An arginine on a helix of the bacterial Killer protein sits amid the site this antibody Fv covers, with lysines nearby and a proline-rich loop alongside. All structures and outcomes here come from computational prediction rather than measurement, so real binding may differ.

Target: MSIRSFASKATETLFRTGRHKDFSGIAKVAVRKLDMLEAATVLQDLRSPPANHLEALKGDRAGQHSIRINDQFRICFIWGSSGPEQVEIVDYH

Starting design: VH: EVQLVQSGAEVKKPGASVKVSCKASGYIFKRLIIHWVRQAPGQGLEWIGGILPGKGDSYYRRKFQGRVTMTADTSTSTVYMELSSLRSEDTAVYYCARPPDSPGEDSTYFAYWGQGTLVTVSS VL: DVQVTQSPSSLSASVGDRVTITCRSSQSSPLLDRSRDLSWYLHKPGKAPQLLIYDASNRASGVPDRFSGSGSGTDFTLTISSLQPEDFATYYCLQYFGSIYTFGQGTKVEIK

In silico complex, binder last:
Amino acid sequence: MSIRSFASKATETLFRTGRHKDFSGIAKVAVRKLDMLEAATVLQDLRSPPANHLEALKGDRAGQHSIRINDQFRICFIWGSSGPEQVEIVDYH
Amino acid sequence: EVQLVQSGAEVKKPGASVKVSCKASGYIFKRLIIHWVRQAPGQGLEWIGGILPGKGDSYYRRKFQGRVTMTADTSTSTVYMELSSLRSEDTAVYYCARPPDSPGEDSTYFAYWGQGTLVTVSS
Amino acid sequence: DVQVTQSPSSLSASVGDRVTITCRSSQSSPLLDRSRDLSWYLHKPGKAPQLLIYDASNRASGVPDRFSGSGSGTDFTLTISSLQPEDFATYYCLQYFGSIYTFGQGTKVEIK
């Protein structure tokens, strides 16, 4: 299901162009993961591959999910009825 | 120094199961998915599935869903692939394969390969 | 699942020849069209497959300069610029898309 919205302009630029200065070291992997969100038809599609570590978030991000890019970066999103919403690459350190 | 060493050849009858092992060394076993690929006689390579050791999470090509089970033993750094309800079409060389060193990241290719295990299914 | 077709299925060539092998997806999509998640392997009887090219165009460690890859999306090419006797093998492309790995059917290269 197509991505409905982005929570950051940097993430949107990366998705649409394949490049952004903030993500130069992870761009290829990040775009591949964003393409998985774009292609997913149900949330559980994102459990494959298991390295995604699909997770329901809590606290300030309750109602969101994440998939892993690497030890430092994740993609956070709301799984909406018409597709992923508020998609954002987040630095978890 | 990365090595993937597989168990020896197997001969099975139709309807049986086979369990092939792949012992890994030279890297952090829990962090990288081990994949399985086969080649039937006169055929090309075919990806079967993969397992992330540690959690034991696995995923498979749809055609193998329900017949294949992958497991890992972290104490011996060994993964196993079990294929059940064997048919003559399952006769193949089975390879384990590992992505390049990129901890915790999906890989799109296989850098290291086991030596292969011939499984023969005949009546 | 995406189907992947190599062309040709087999070829015969002489030492020193330039050899070109293509790999094509049977379907196109916007996501697949920008993908560079394609690798090339050499496979000889009785041996494990050997990685030649990853990310469409990067040579793996120890792979000779005569091997090169190009392309993106649904169309990729492996080129052997000057065929050597040890290049007799079957060559496979591997497309990664949607968490699934799909091999081409293979191209057998025979030395005359």

Numbering runs sequentially along each chain, not by an antibody scheme. Binder residues are marked VH or VL; unmarked ones, such as that arginine, Arg32, are the target's. Each candidate makes one swap in the baseline, the best design so far.

## VH Thr108 to Arg

VH Thr108, in CDR-H3, rests against Arg32. If Arg is introduced, the predicted verdict is a large impairment in binding. No reliable pose emerges, plausibly because a long, positive side chain crowds and repels Arg32.

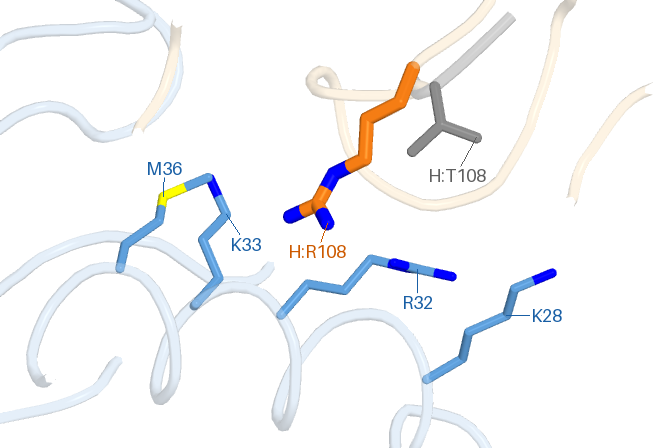
VH Thr108 (gray) to Arg (orange), with target Lys28, Arg32, Lys33 and Met36 in blue. The close-ups each come from a single predicted structure, whose polar contacts are dashed; a bond that most other predictions lack is treated as absent in the text.

## VL Leu31 to Phe

VL Leu31, in CDR-L1, lies against Asp35 and Glu38. Carrying Phe, the binder is expected to attach less firmly. Its placement becomes uncertain; the ring may be too bulky for this helix surface.

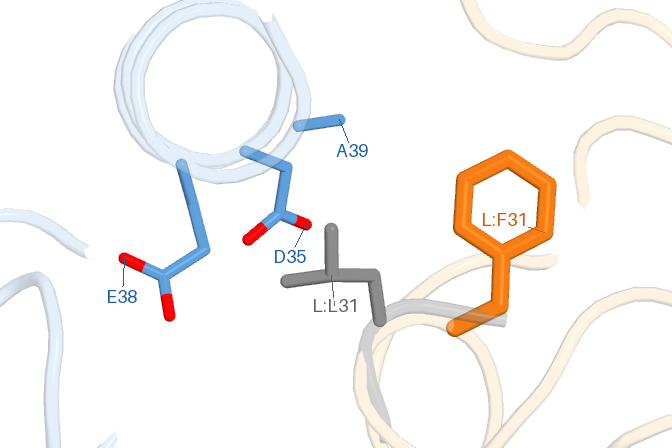
VL Leu31 to Phe, beside target Asp35, Glu38 and Ala39.

## VL Leu31 to Val

The same leucine, touching Asp35 and Glu38, becomes Val. We'd expect binding about on par with the baseline's. Valine reaches only Asp35, suggesting that the Glu38 contact adds little. Leucine stays.

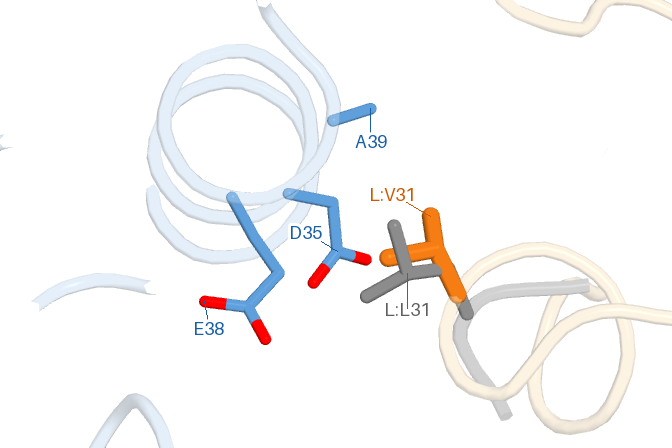
VL Leu31 to Val, beside target Asp35, Glu38 and Ala39.

## VH Asp106 to Leu

VH Asp106, in CDR-H3, leans on Lys33 and forms a salt bridge with it. In silico, the Leu variant's affinity declines sharply. The complex cannot be placed confidently, probably because a hydrocarbon cannot balance this positive patch.

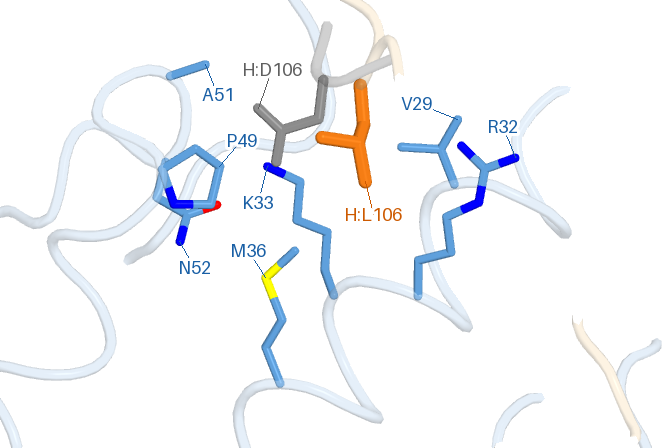
VH Asp106 to Leu, near target Val29, Arg32 and Lys33.

## VH Glu105 to Asp

VH Glu105, in CDR-H3, touches Val29. With Asp, the computed binding call is an improvement, and the swap enters the baseline. Aspartate forms a salt bridge with Arg68 and a backbone-to-backbone hydrogen bond with Ile69, while the VH Pro103 backbone bonds to Asn70. The shorter acid seems to let the loop settle against the target's strand.

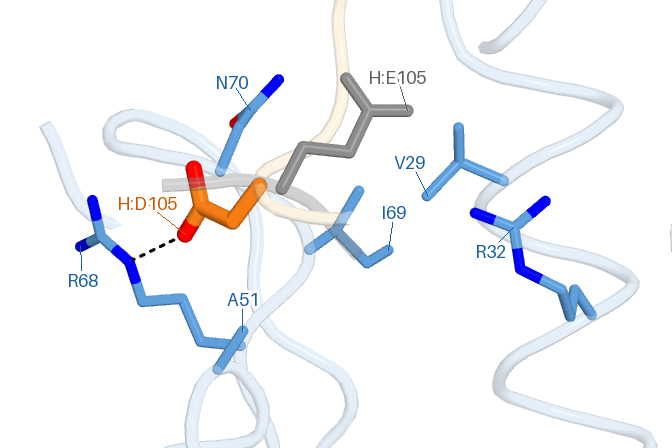
VH Glu105 to Asp, with target Val29, Arg68, Ile69 and Asn70.

## VH Asp106 to Ser

VH Asp106 now pairs with both Arg32 and Lys33, and its backbone hydrogen-bonds to Arg32. If Ser replaces it, the prediction is severely impaired binding. No dependable pose results, suggesting that a small polar group cannot substitute for the charge.

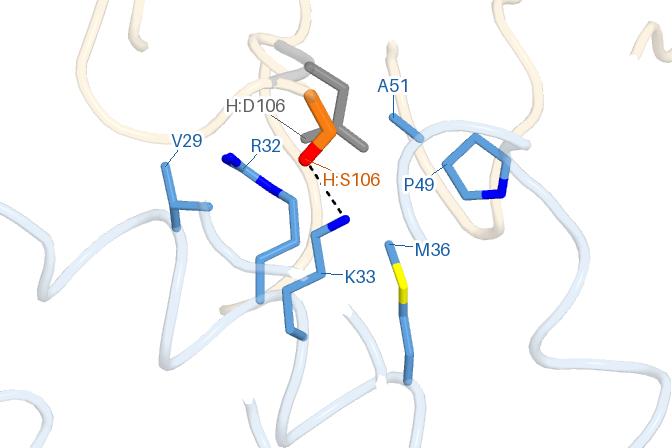
VH Asp106 to Ser, near target Arg32, Lys33 and Met36.

## VH Asp106 to Gln

Gln replaces the same aspartate, the partner of Arg32 and Lys33. Carrying it, the binder is predicted to hold far less firmly. The pose is again unresolved. Leu, Ser and Gln differ in size and polarity but are all neutral, so lost charge is the likeliest common cause.

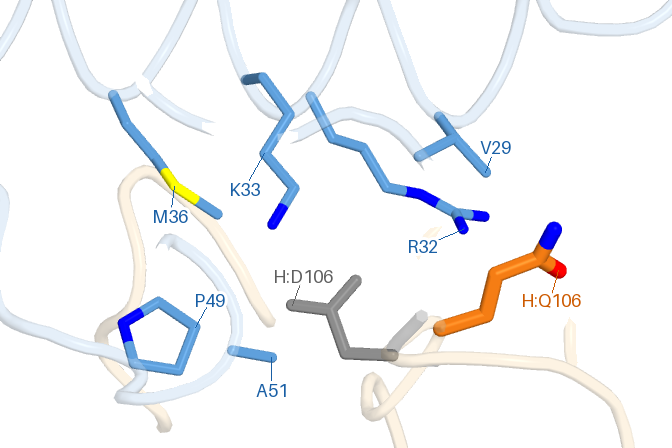
VH Asp106 to Gln, near target Arg32, Lys33 and Met36.

## VH Tyr59 to Ala

VH Tyr59, in CDR-H2, covers Pro49 and Pro50. For the Ala variant, we'd expect weaker binding than the baseline's. Alanine retains only Pro50, and the VH Asp106 backbone loses its bond to Arg32. VL Tyr96 gains contact with Met36 and VL Ser99 bonds to the Ser48 backbone, but these apparently cannot replace a ring lying against prolines.

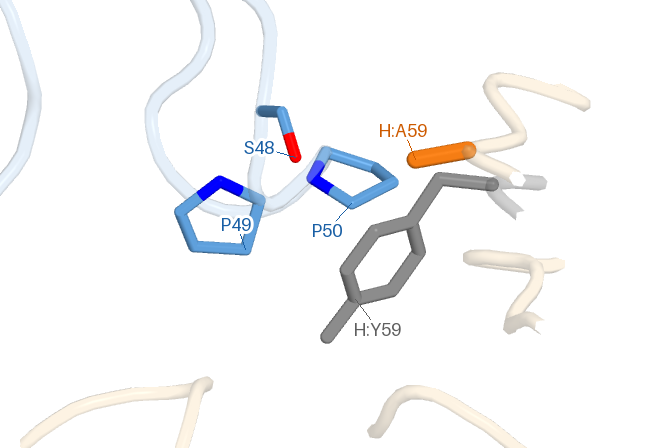
VH Tyr59 to Ala, beside target Ser48, Pro49 and Pro50.

## VL Gly98 to Leu

VL Gly98, in CDR-L3, has no lasting contact with the target. In silico, the Leu variant's affinity improves greatly, making it the baseline. Leucine nestles against Met36 and Ala39, probably burying a hydrophobic patch of helix that glycine leaves uncovered.

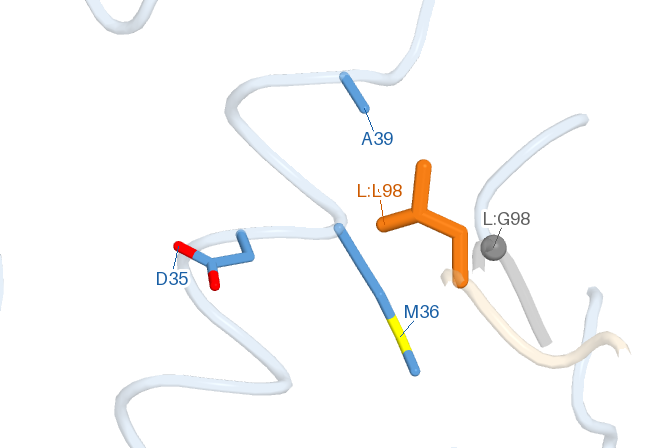
VL Gly98 to Leu, with target Asp35, Met36 and Ala39.

## VH Arg31 to Asn

VH Arg31, in CDR-H1, forms a salt bridge with Asp71 but sits near the like-charged Arg68. With Asn, the modelled binding call is essentially unchanged. Asparagine makes no persistent contact, so losing an attraction and a repulsion together may cancel out. Arginine stays.

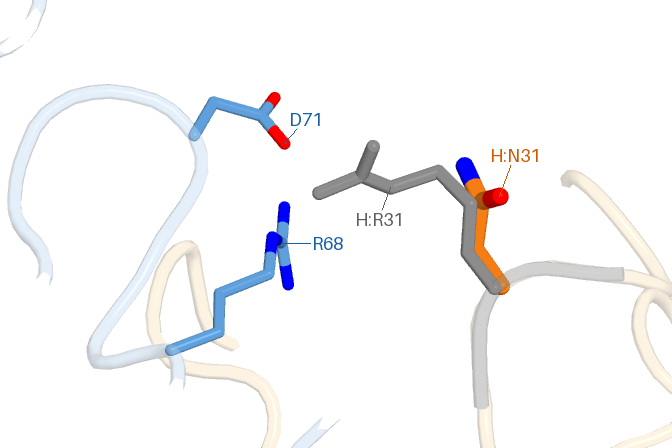
VH Arg31 to Asn, near target Arg68 and Asp71.

## VL Asp37 to Tyr

VL Asp37, in CDR-L1, forms a salt bridge with Lys28. If Tyr is introduced, the predicted verdict is impaired binding. The ring lies against Arg32 instead, and VH Arg31 disengages from Arg68 and Asp71. Packing seems a poor exchange for an acid beside this basic helix face.

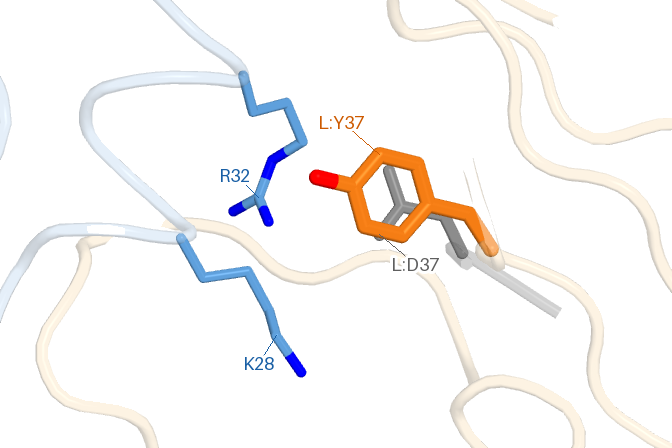
VL Asp37 to Tyr, near target Lys28 and Arg32.

## VL Tyr96 to Leu

VL Tyr96, in CDR-L3, presses against Arg32. Carrying Leu, the binder is expected to attach less firmly. Leucine still touches Arg32, but VH Thr108 no longer does. The flat ring may be better at positioning the arginine between the chains.

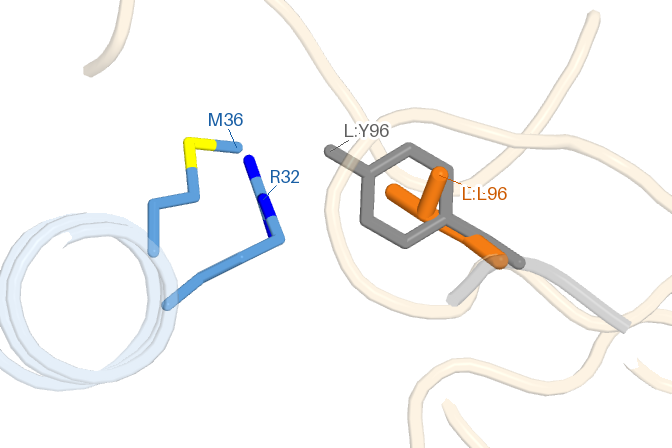
VL Tyr96 to Leu, beside target Arg32 and Met36.

## VL Leu98 to Tyr

VL Leu98 sits on Met36 and Ala39. For the Tyr variant, we'd expect much weaker binding than the baseline's. Tyrosine touches Asp35 and Ala39 but misses Met36, suggesting that the patch suits a compact aliphatic group better than a long, polar-tipped ring.

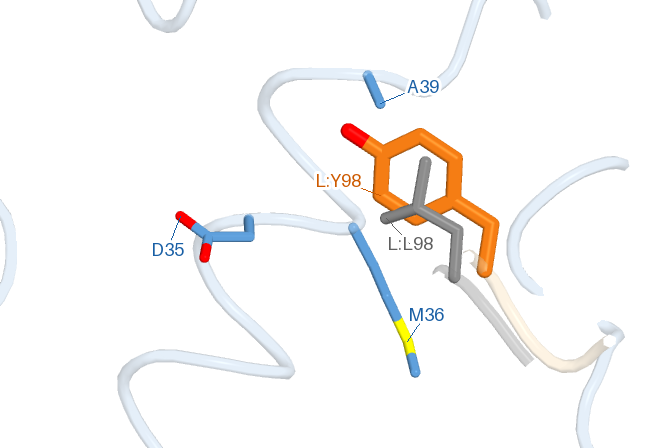
VL Leu98 to Tyr, with target Asp35, Met36 and Ala39.

## VL Tyr96 to Lys

Lys takes the place of VL Tyr96 against Arg32. In silico, affinity falls steeply. Lysine puts positive charge beside Arg32, VH Asp106 loses its bridge to Lys33, and VL Leu98 leaves Ala39. VL Arg34 gains packing against Val31 and Asp35, and VL Ser35 bonds to Asp35. Repulsion probably outweighs these gains, which would explain why Lys costs more than Leu.

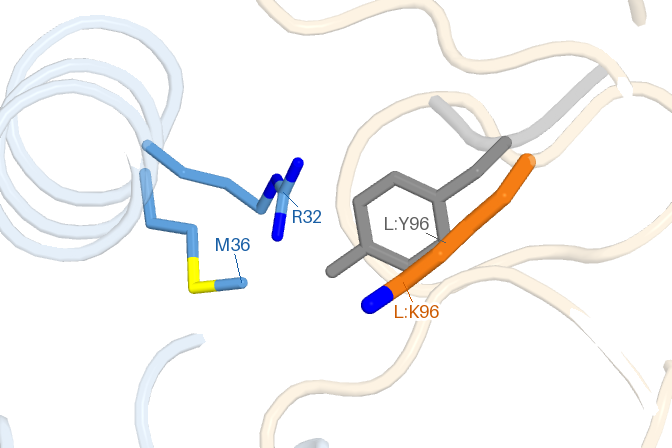
VL Tyr96 to Lys, beside target Arg32 and Met36.

## VH Pro103 to Thr

VH Pro103, in CDR-H3, hydrogen-bonds to Asn70 through its backbone. With Thr, the computed binding call is about the same. Threonine only grazes Asn70 and Asp71, while VH Asp105 picks up Ala51, perhaps an even trade. Proline stays.

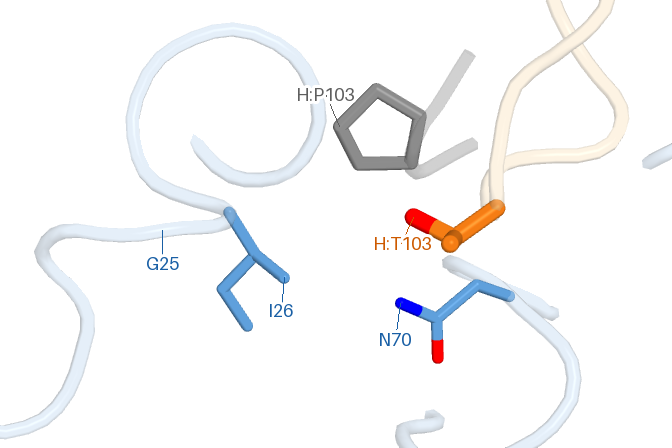
VH Pro103 to Thr, near target Gly25, Ile26 and Asn70.

## VH Gly104 to Tyr

VH Gly104, in CDR-H3, just brushes Val29, Ile69 and Asn70. If Tyr is introduced, the predicted verdict is little change in binding, and the baseline stands. Tyrosine contacts His53, Arg68, Asn70 and Asp71, hydrogen-bonding to Arg68, Asp71 and, through its backbone, Lys33. VH Arg31 is no longer near Arg68, and VH Asp106 loses its Lys33 bridge. These contacts do not explain the flat result.

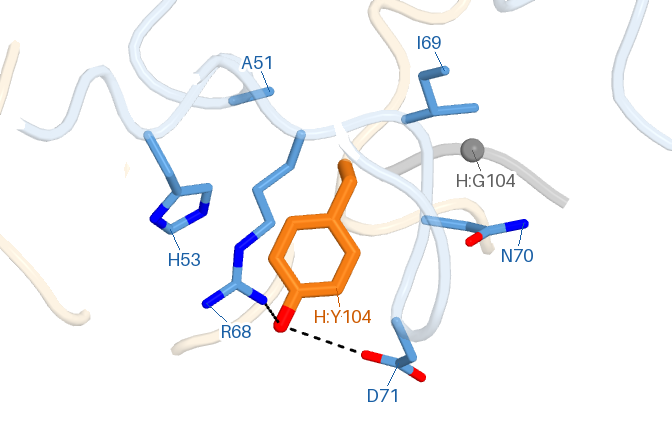
VH Gly104 to Tyr, with the old binder overlaid on the new pose near target His53, Arg68, Asn70 and Asp71.

## VH Gly104 to Asn

The same glycine, skimming Val29, Ile69 and Asn70, becomes Asn. Carrying it, the binder is predicted to attach more firmly, and the swap is kept. Asparagine rests on Val29 and hydrogen-bonds to Asn70. VH Asp105 adds packing against Ile69 and a bond from its backbone to Lys33. VH Asp106 gains Val29 but loses its Lys33 bridge, and VL Tyr96 leaves Arg32. A small amide may seat the loop better than either glycine or bulky tyrosine.

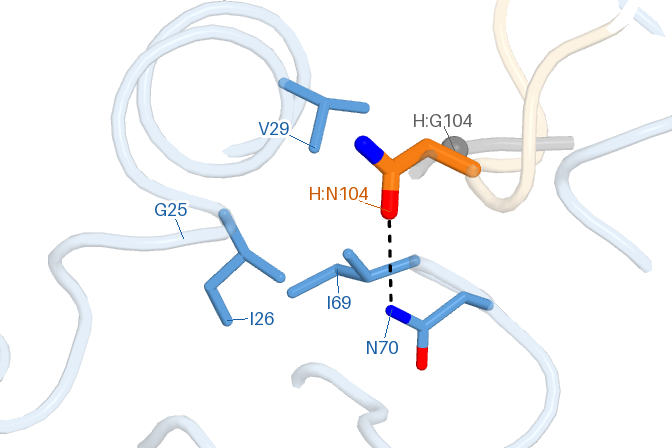
VH Gly104 to Asn, with target Val29, Ile69 and Asn70.

## What the predictions favor

The best design combines VH Glu105 to Asp, VL Gly98 to Leu and VH Gly104 to Asn. It ranks far above the start, with a confidently modelled interface.

Final design: VH: EVQLVQSGAEVKKPGASVKVSCKASGYIFKRLIIHWVRQAPGQGLEWIGGILPGKGDSYYRRKFQGRVTMTADTSTSTVYMELSSLRSEDTAVYYCARPPDSPNDDSTYFAYWGQGTLVTVSS VL: DVQVTQSPSSLSASVGDRVTITCRSSQSSPLLDRSRDLSWYLHKPGKAPQLLIYDASNRASGVPDRFSGSGSGTDFTLTISSLQPEDFATYYCLQYFLSIYTFGQGTKVEIK

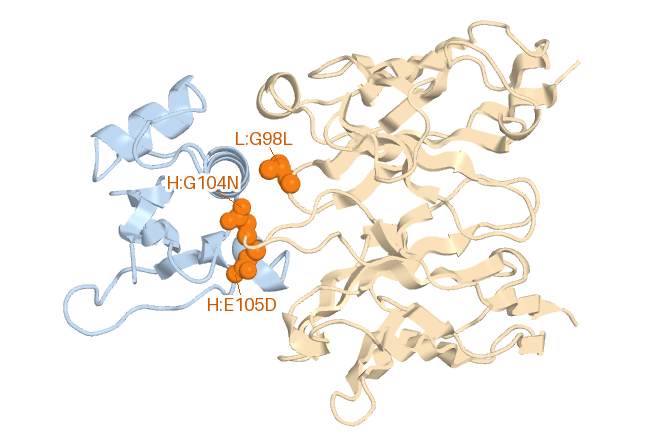
The whole final complex, with the target pale blue, the binder pale orange and side chains that differ from the start as orange spheres.

Around Lys28, Arg32 and Lys33, the predictions favor acids: Asp at VH 106 above all, and at VL 37, both paired with Arg32 in the final model. They also prefer Thr to Arg at VH 108, and Tyr to Leu or Lys at VL 96, although that tyrosine's contact does not persist. Along the Arg68 to Asn70 strand, they favor short polar side chains, Asp at VH 105 and Asn at VH 104.

The preferred packing comes from Leu at VL 98 over Met36 and Ala39, Tyr at VH 59 over the prolines, and Leu or Val at VL 31. VH 31 tolerates Asn, and VH 103 tolerates Thr. The predictions argue against positive charge beside Arg32, a neutral residue at VH 106, trimming the ring from VH 59, and bulky rings at VL 31, VL 37 or VL 98.